# Changing a nanobody against RsfS

The target is the bacterial ribosomal silencing factor RsfS.

Target sequence: MIRLLWKKKADDIVLLNLKKLSSMTDYFVICSAGSDIHARVLADTVMEGLKGKAEVSHIEGYDGGKWILIDCYQVVLHIFRPEVREYYALERLWGDAPREDFPEG

Starting nanobody, numbered sequentially along the chain: QVQLVESGGGLVQAGGSLRLSCAASGRTFLVLLMGWFRQAPGKEREFVAAIDLLRGSTYYADSVKGRFTISRDNAKNTVYLQMNSLKPEDTAVYYCAASFTPLEPLEPSAYSYWGQGTQVTVSS

Predicted complex (target, then binder):
């Protein structure tokens, strides 16, 4: 997942390890997209890369392109426009989770 | 993956009160927006109230401001709609709805999960 986001120039990729904080998922992957079109390209790329390898439970926000959520059960991908990411500050909600940054995505 | 079950509907006299509950189950840790909508016969579904579970913000339709209060019980994945000073025009089927993102709390199309609805009837 992260390599595909990197390949398509996702910004500010963050991995949050939720294994000790939630039994419902293992990781959040959070990244930023420069436009709503870029956010949809990232979502399409990830879904194509997961085809035949993992099941997607739910996709939300695809058409709007401001906050796309892809639920793959063990991993939840969040693709944000930067202003939406800053406003909601989802990373602060999970601030106790071990964090790994991939800044040159 | 999220199931919503409404309760608390019924028949009440005008000026009375009811409290609706919506219990969420399944992958509820991802739910960041819950709301109430209502639909009277022959009318379109109407926004009533919503709560942003991430930031704590609440939203109300103008027709219910000051009379209805949305709240939550964090421990039970449950939201409540306290309905006071009920009027006959509040008569409708009330639906609970949920979304994983809180972007458009007033828009029915923003909500991916819906309950079956509970009837509220206000008699004069």
């Amino acid at each position: 997942m992260i390599r595909l986001l990197w390949k398509k120039k996702a910004d500010d990729i963050v991995l949050l390890n939720l294994k000790k904080l939630s039994s419902m998922t293992d990781y959040f992957v959070i990244c930023s997209a420069g436009s709503d079109i870029h956010a949809r390209v990232l979502a399409d790329t990830v879904m194509e890369g997961l085809k035949g390898k993992a099941e997607v439970s739910h996709i939300e926000g695809y058409d709007g392109g401001k906050w796309i959520l892809i639920d793959c059960y063990q991993v939840v991908l969040h693709i944000f426009r930067p202003e939406v990411r800053e406003y909601y500050a989802l990373e602060r909600l999970w601030g106790d989770a071990p964090r790994e940054d991939f800044p040159e995505g | 993956q999220v199931q919503l079950v409404e309760s608390g509907g019924g028949l009440v006299q005008a000026g009375g009160s009811l409290r609706l509950s919506c219990a969420a189950s399944g992958r509820t840790f991802l739910v960041l927006l819950m709301g109430w909508f209502r639909q009277a016969p022959g009318k379109e579904r109407e926004f009533v109230a919503a709560i942003d579970l991430l930031r704590g913000s609440t939203y109300y339709a103008d027709s219910v401001k000051g009379r209805f209060t949305i709240s939550r019980d964090n421990a039970k994945n449950t939201v409540y709609l306290q309905m006071n000073s009920l009027k006959p025009e509040d008569t409708a089927v009330y639906y609970c709805a949920a979304s994983f993102t809180p972007l458009e709390p007033l828009e029915p199309s923003a909500y991916s999960y819906w309950g079956q609805g509970t009837q509220v009837t206000v008699s004069s």

All structures and binding effects described here come from computation rather than measurement.

## 1. F29Q and S99A

The binder's F29, in CDR1, lies against target M24, T25 and F28, while its S99, in CDR3, hydrogen-bonds to target E60. In our computational screen, F29Q with S99A is predicted to leave binding about the same.

Q29 keeps the M24 contact and bonds to target S22, while A99 only grazes E60. Gains and losses may cancel. The starting nanobody remains the working design.

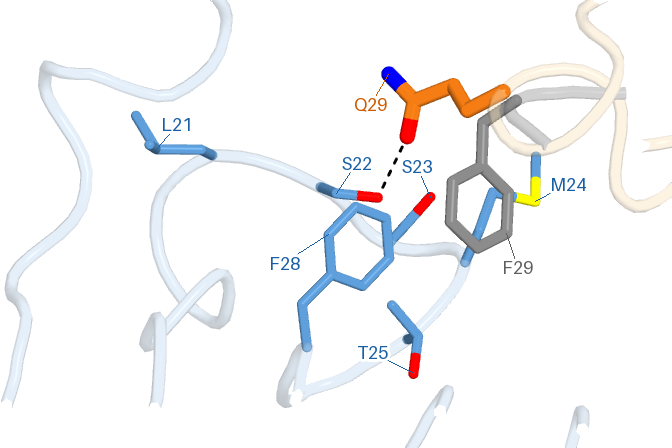
F29Q near target S22, M24 and F28, with the old side chain gray, the new one orange and target residues blue. Here and below, any dashes link polar atoms that lie close in one sampled model; the discussion ignores those that don't recur across predictions.

## 2. R27W, F29H and R55L

Alongside F29, two binder arginines change. R27, in CDR1, forms a salt bridge with target D71 and bonds to the backbone of target M24 and Y73. R55, in CDR2, rests on target Y87 and Y88 and bonds to the Y87 backbone.

Swapping in these changes is expected to leave a far weaker binder. No reliable complex emerges, perhaps because the replacements cannot reproduce arginine's charge and hydrogen bonding.

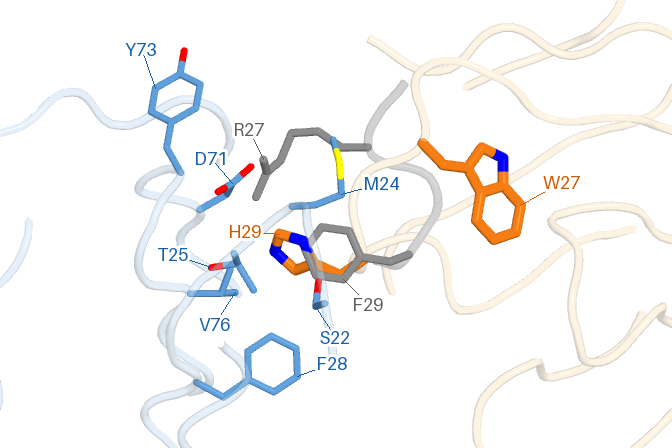
F29H and R27W near target M24, F28, D71 and Y73.

## 3. F29Q, S99A and F100S

The first round's pair returns with a change to CDR3's F100, which contacts target H58, E60 and L69. The combination merits a look because it improves predicted binding, and it becomes the working design.

S100 keeps the backbone bond to E60 and gains a hydrogen bond to H58, while binder T101 reaches L69 and binder L103 reaches target K66. Comparison with round 1 credits F100S, whose small side chain may let the loop settle against the target's strands.

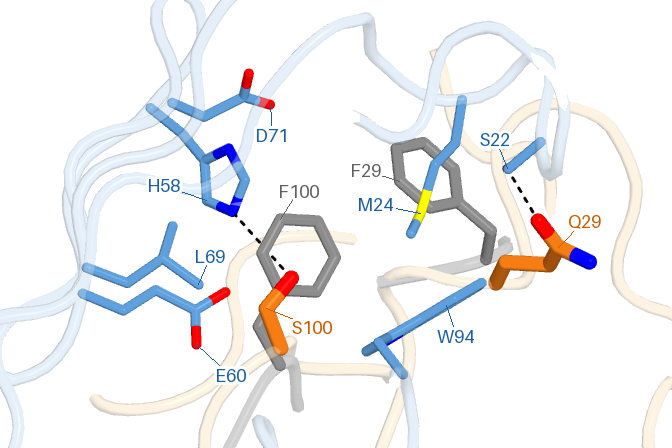
F100S and F29Q near target S22, M24, H58 and E60.

## 4. S100T and S112A

In CDR3, S100 bonds to target H58 and E60, and S112 also bonds to E60. The predicted affinity with S100T and S112A trails that of the working design by far.

The binder cannot be placed with confidence. Threonine's extra methyl may crowd the loop, or the lost hydroxyl at 112 may matter.

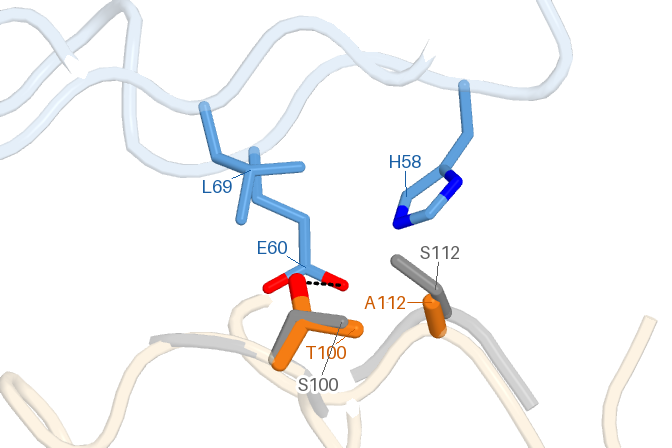
S100T and S112A near target H58, E60 and L69.

## 5. Q29F, V31I and R55G

Binder Q29 contacts target S22 and M24, binder V31 has no steady partner, and R55 holds target Y87 and Y88. Adding these changes should make binding much weaker.

F29 recovers its original packing, but neither I31 nor G55 holds the target. Since exchanging F29 made little difference in round 1, losing the arginine is the likeliest cause.

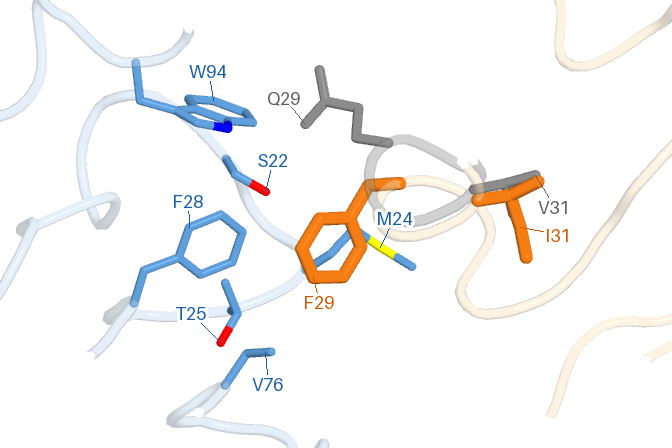
Q29F and V31I near target S22, M24, T25 and F28.

## 6. S100H and T101W

Binder S100 sits against target H58, E60 and L69, while T101 bonds to E60 and touches target W67 and L69. Our screen predicts that S100H with T101W greatly weakens binding.

No dependable bound structure results. The rings are probably too bulky where the loop's backbone approaches E60.

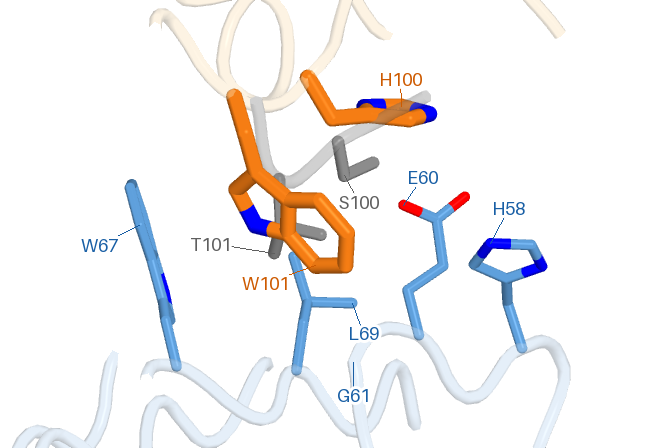
T101W and S100H near target H58, E60 and W67.

## 7. L32N and T101V

CDR1's L32 touches target W67, and binder T101 bonds to target E60 through hydroxyl and backbone. Swapping in L32N and T101V is predicted to give a stronger binder, and both are carried forward.

V101 keeps the backbone bond and nestles against target E60, W67 and L69. N32 scarcely reaches W67, binder D52 gains a bond to target Y88, and S100 loses its bond to target H58. Valine, shaped like threonine but nonpolar, may better suit W67 and L69, though neither change is tested alone.

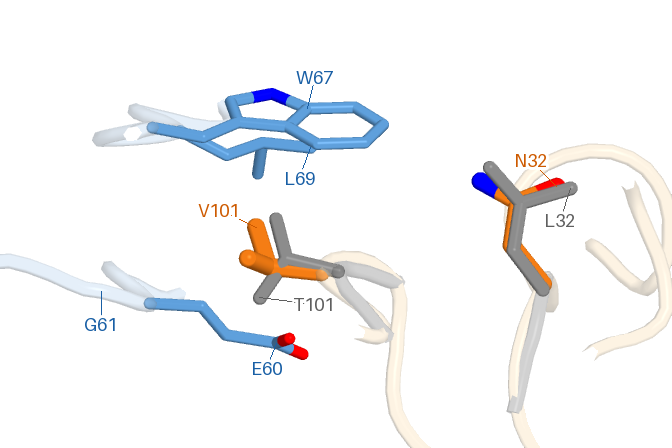
T101V and L32N near target E60, W67 and L69.

## 8. R27Q and L30V

Binder R27 pairs with target D71, and nearby L30 contacts target M24, F28 and V76. The changes deserve attention because they sharply impair modelled binding.

Q27 hydrogen-bonds to target T25, D71 and the Y73 backbone, while the shorter V30 loses M24. Neutral hydrogen bonds may be a poor substitute for the salt bridge, and reduced packing may add to the cost.

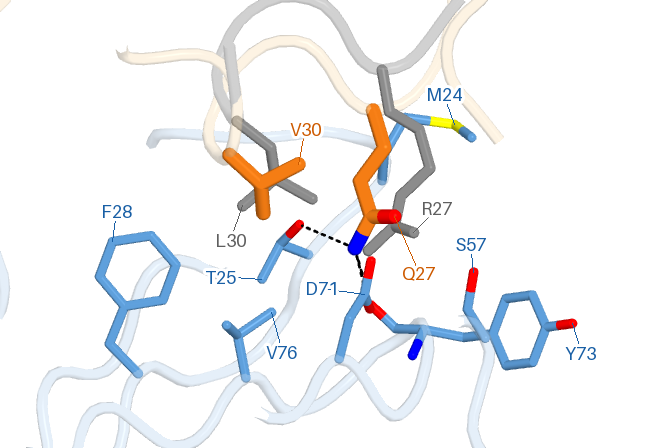
R27Q and L30V near target M24, D71 and V76.

## 9. D52N, R55W and A99N

In CDR2, D52 bonds to target Y88 and R55 to the target's Y87 backbone, while binder A99 brushes target E60. The computed affinity with these changes falls far below the working design's.

No trustworthy placement is found. Disrupted bonding around the tyrosines is plausible, but the cause is unresolved.

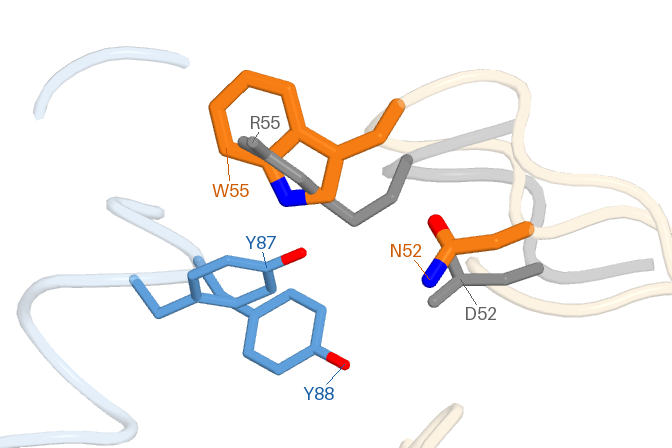
R55W and D52N near target Y87 and Y88.

## 10. R55Y, A99H and V101Y

Binder R55 lies on the target's Y87 and Y88, A99 beside its E60, and V101 against its E60, W67 and L69. Adding rings at all three positions should make binding far weaker.

The bound arrangement is uncertain. As in round 6, an aromatic residue at 101 may simply not fit.

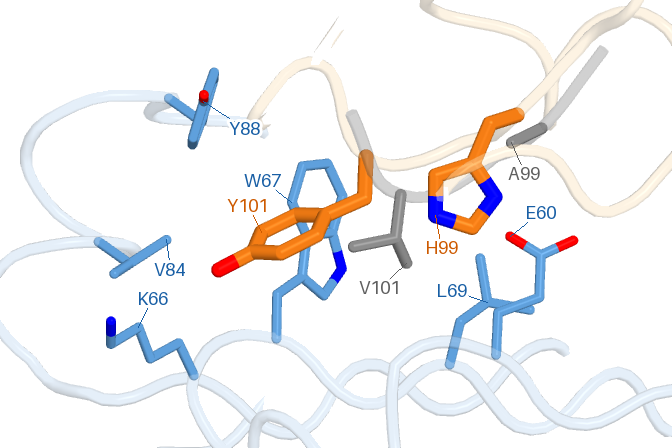
V101Y and A99H near target E60, W67 and L69.

## 11. R27Y and S112G

Binder R27 and S112 engage the target carboxylates D71 and E60, respectively. In the screen, R27Y with S112G is predicted to weaken binding.

Y27 touches target M24 and bonds to target T25, G112 makes no lasting contact, and binder Y113 loses its bond to target H58. Giving up these carboxylate interactions probably contributes.

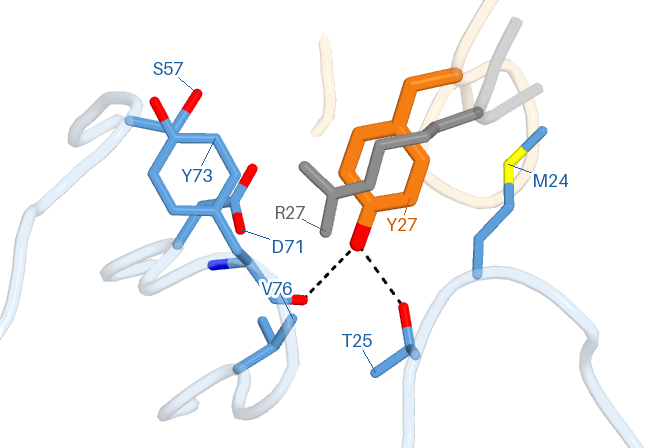
R27Y near target M24, T25 and D71.

## 12. V31I and L54I

CDR1's V31 has no stable target contact, while CDR2's L54 leans on target W67 and Y88. Swapping in both isoleucines is expected to yield a stronger binder, which becomes the working design.

I31 still has no steady partner, I54 retains only Y88, and binder R27 gains packing against target M24. These contacts do not readily explain the improvement.

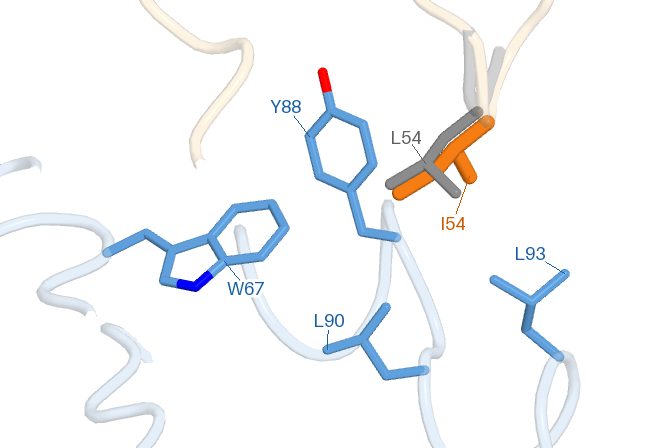
L54I near target W67, Y88, L90 and L93.

## 13. V101L and L103G

Binder V101 bonds through its backbone to target E60, and L103 covers target K66, W67, V84 and Y88. This pair is instructive because it severely impairs predicted binding.

L101 loses the backbone bond and contact with target L69, while G103 hardly meets Y88. The larger leucine may displace the loop, and glycine probably leaves a hydrophobic patch uncovered.

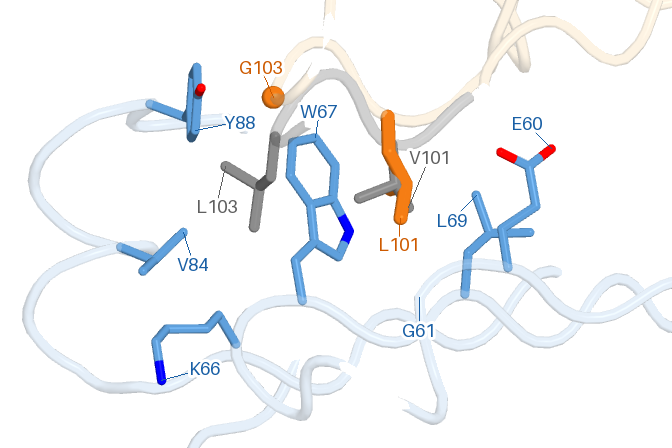
V101L and L103G near target E60, W67, V84 and Y88.

## 14. I54T, L103M and Y113M

Binder I54 and L103 share target Y88, while CDR3's Y113 rests on and bonds to target H58. The modelled affinity after these changes lags far behind the working design's.

T54 still touches Y88, but M103 does not, and M113 leaves H58. Either loss could contribute, as methionine lacks both leucine's branched shape and tyrosine's hydroxyl.

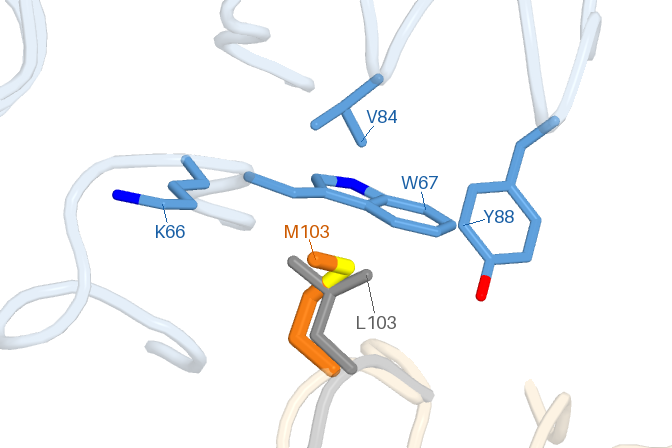
L103M near target K66, W67, V84 and Y88.

## 15. R55L and V101T

Binder R55 bonds to the target's Y87 backbone, and V101 sits against target E60, W67 and L69. Adding R55L and V101T should make binding weaker.

L55 keeps the tyrosine packing but loses the hydrogen bond, and T101 regains its side-chain bond to E60. That gain apparently fails to compensate, consistent with the nonpolar preference suggested in round 7.

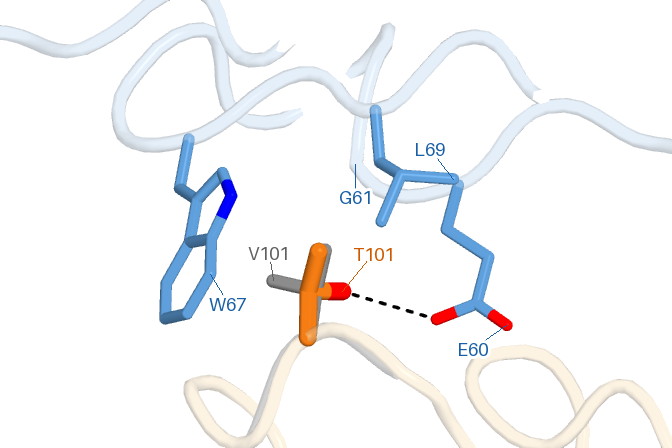
V101T near target E60, W67 and L69.

## 16. I54L and S100I

Binder I54 touches target Y88, and S100 contacts target E60 and L69. The screen predicts that I54L with S100I weakens binding greatly.

Both replacements keep those partners, but elsewhere binder R27 loses its bond to target Y73, Y113 its bond to target H58, and L103 its contact with target W67. Bulk at 100 may shift the binder, although reversing L54I could also contribute.

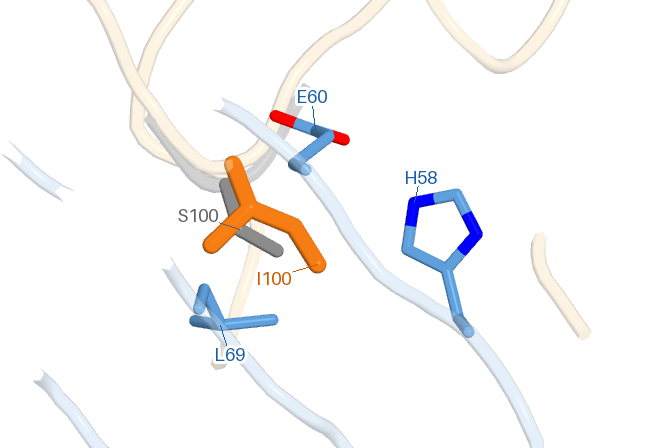
S100I near target H58, E60 and L69.

## 17. R27E and L103M

Binder R27 engages target M24, Y73 and D71, while L103 covers the patch around target W67. Swapping in R27E and L103M is predicted to leave a weaker binder.

M103 keeps leucine's partners, whereas E27 retains only M24 packing. Replacing the salt bridge with a negative charge near D71 is the likelier cause.

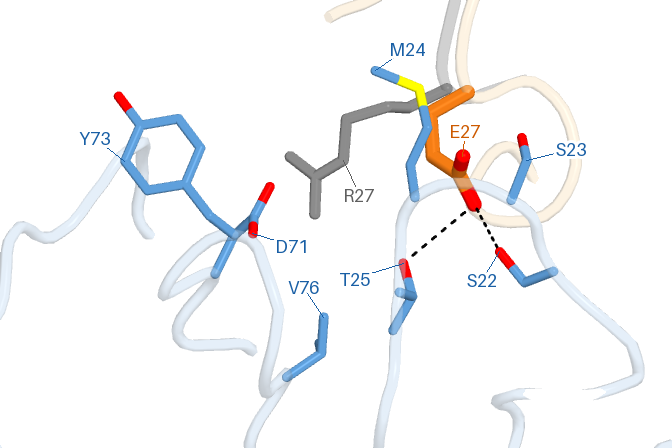
R27E near target M24, D71 and Y73.

## The resulting design

The best design is that of round 12, predicted to bind far better than the start. It carries F29Q, V31I, L32N, L54I, S99A, F100S and T101V.

Final sequence: QVQLVESGGGLVQAGGSLRLSCAASGRTQLINLMGWFRQAPGKEREFVAAIDLIRGSTYYADSVKGRFTISRDNAKNTVYLQMNSLKPEDTAVYYCAAASVPLEPLEPSAYSYWGQGTQVTVSS

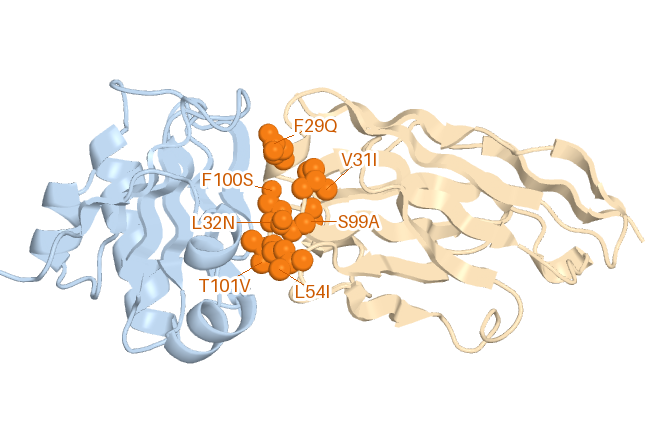
The final complex, with the target pale blue, the binder pale orange and changed side chains as orange spheres.

## What RsfS wants from a binder

The predictions favor arginine at binder position 27, facing target D71 and nearby backbone, with L30 against target M24 and V76. They favor another arginine at 55, supported by D52 and I54, at the target's helical Y87 and Y88.

In CDR3, they favor small serine at 100 and compact, nonpolar valine at 101, whose backbones bond to target E60. Binder P102 and L103 cover target W67 and Y88, while S112 and Y113 offer hydroxyls to target E60 and H58.

The predictions disfavor replacing either arginine, enlarging 100 or 101, or removing the side chain at 103 or the hydroxyls at 112 and 113. Because changes come in groups, these preferences are inferences, with serine at 100 the most directly supported.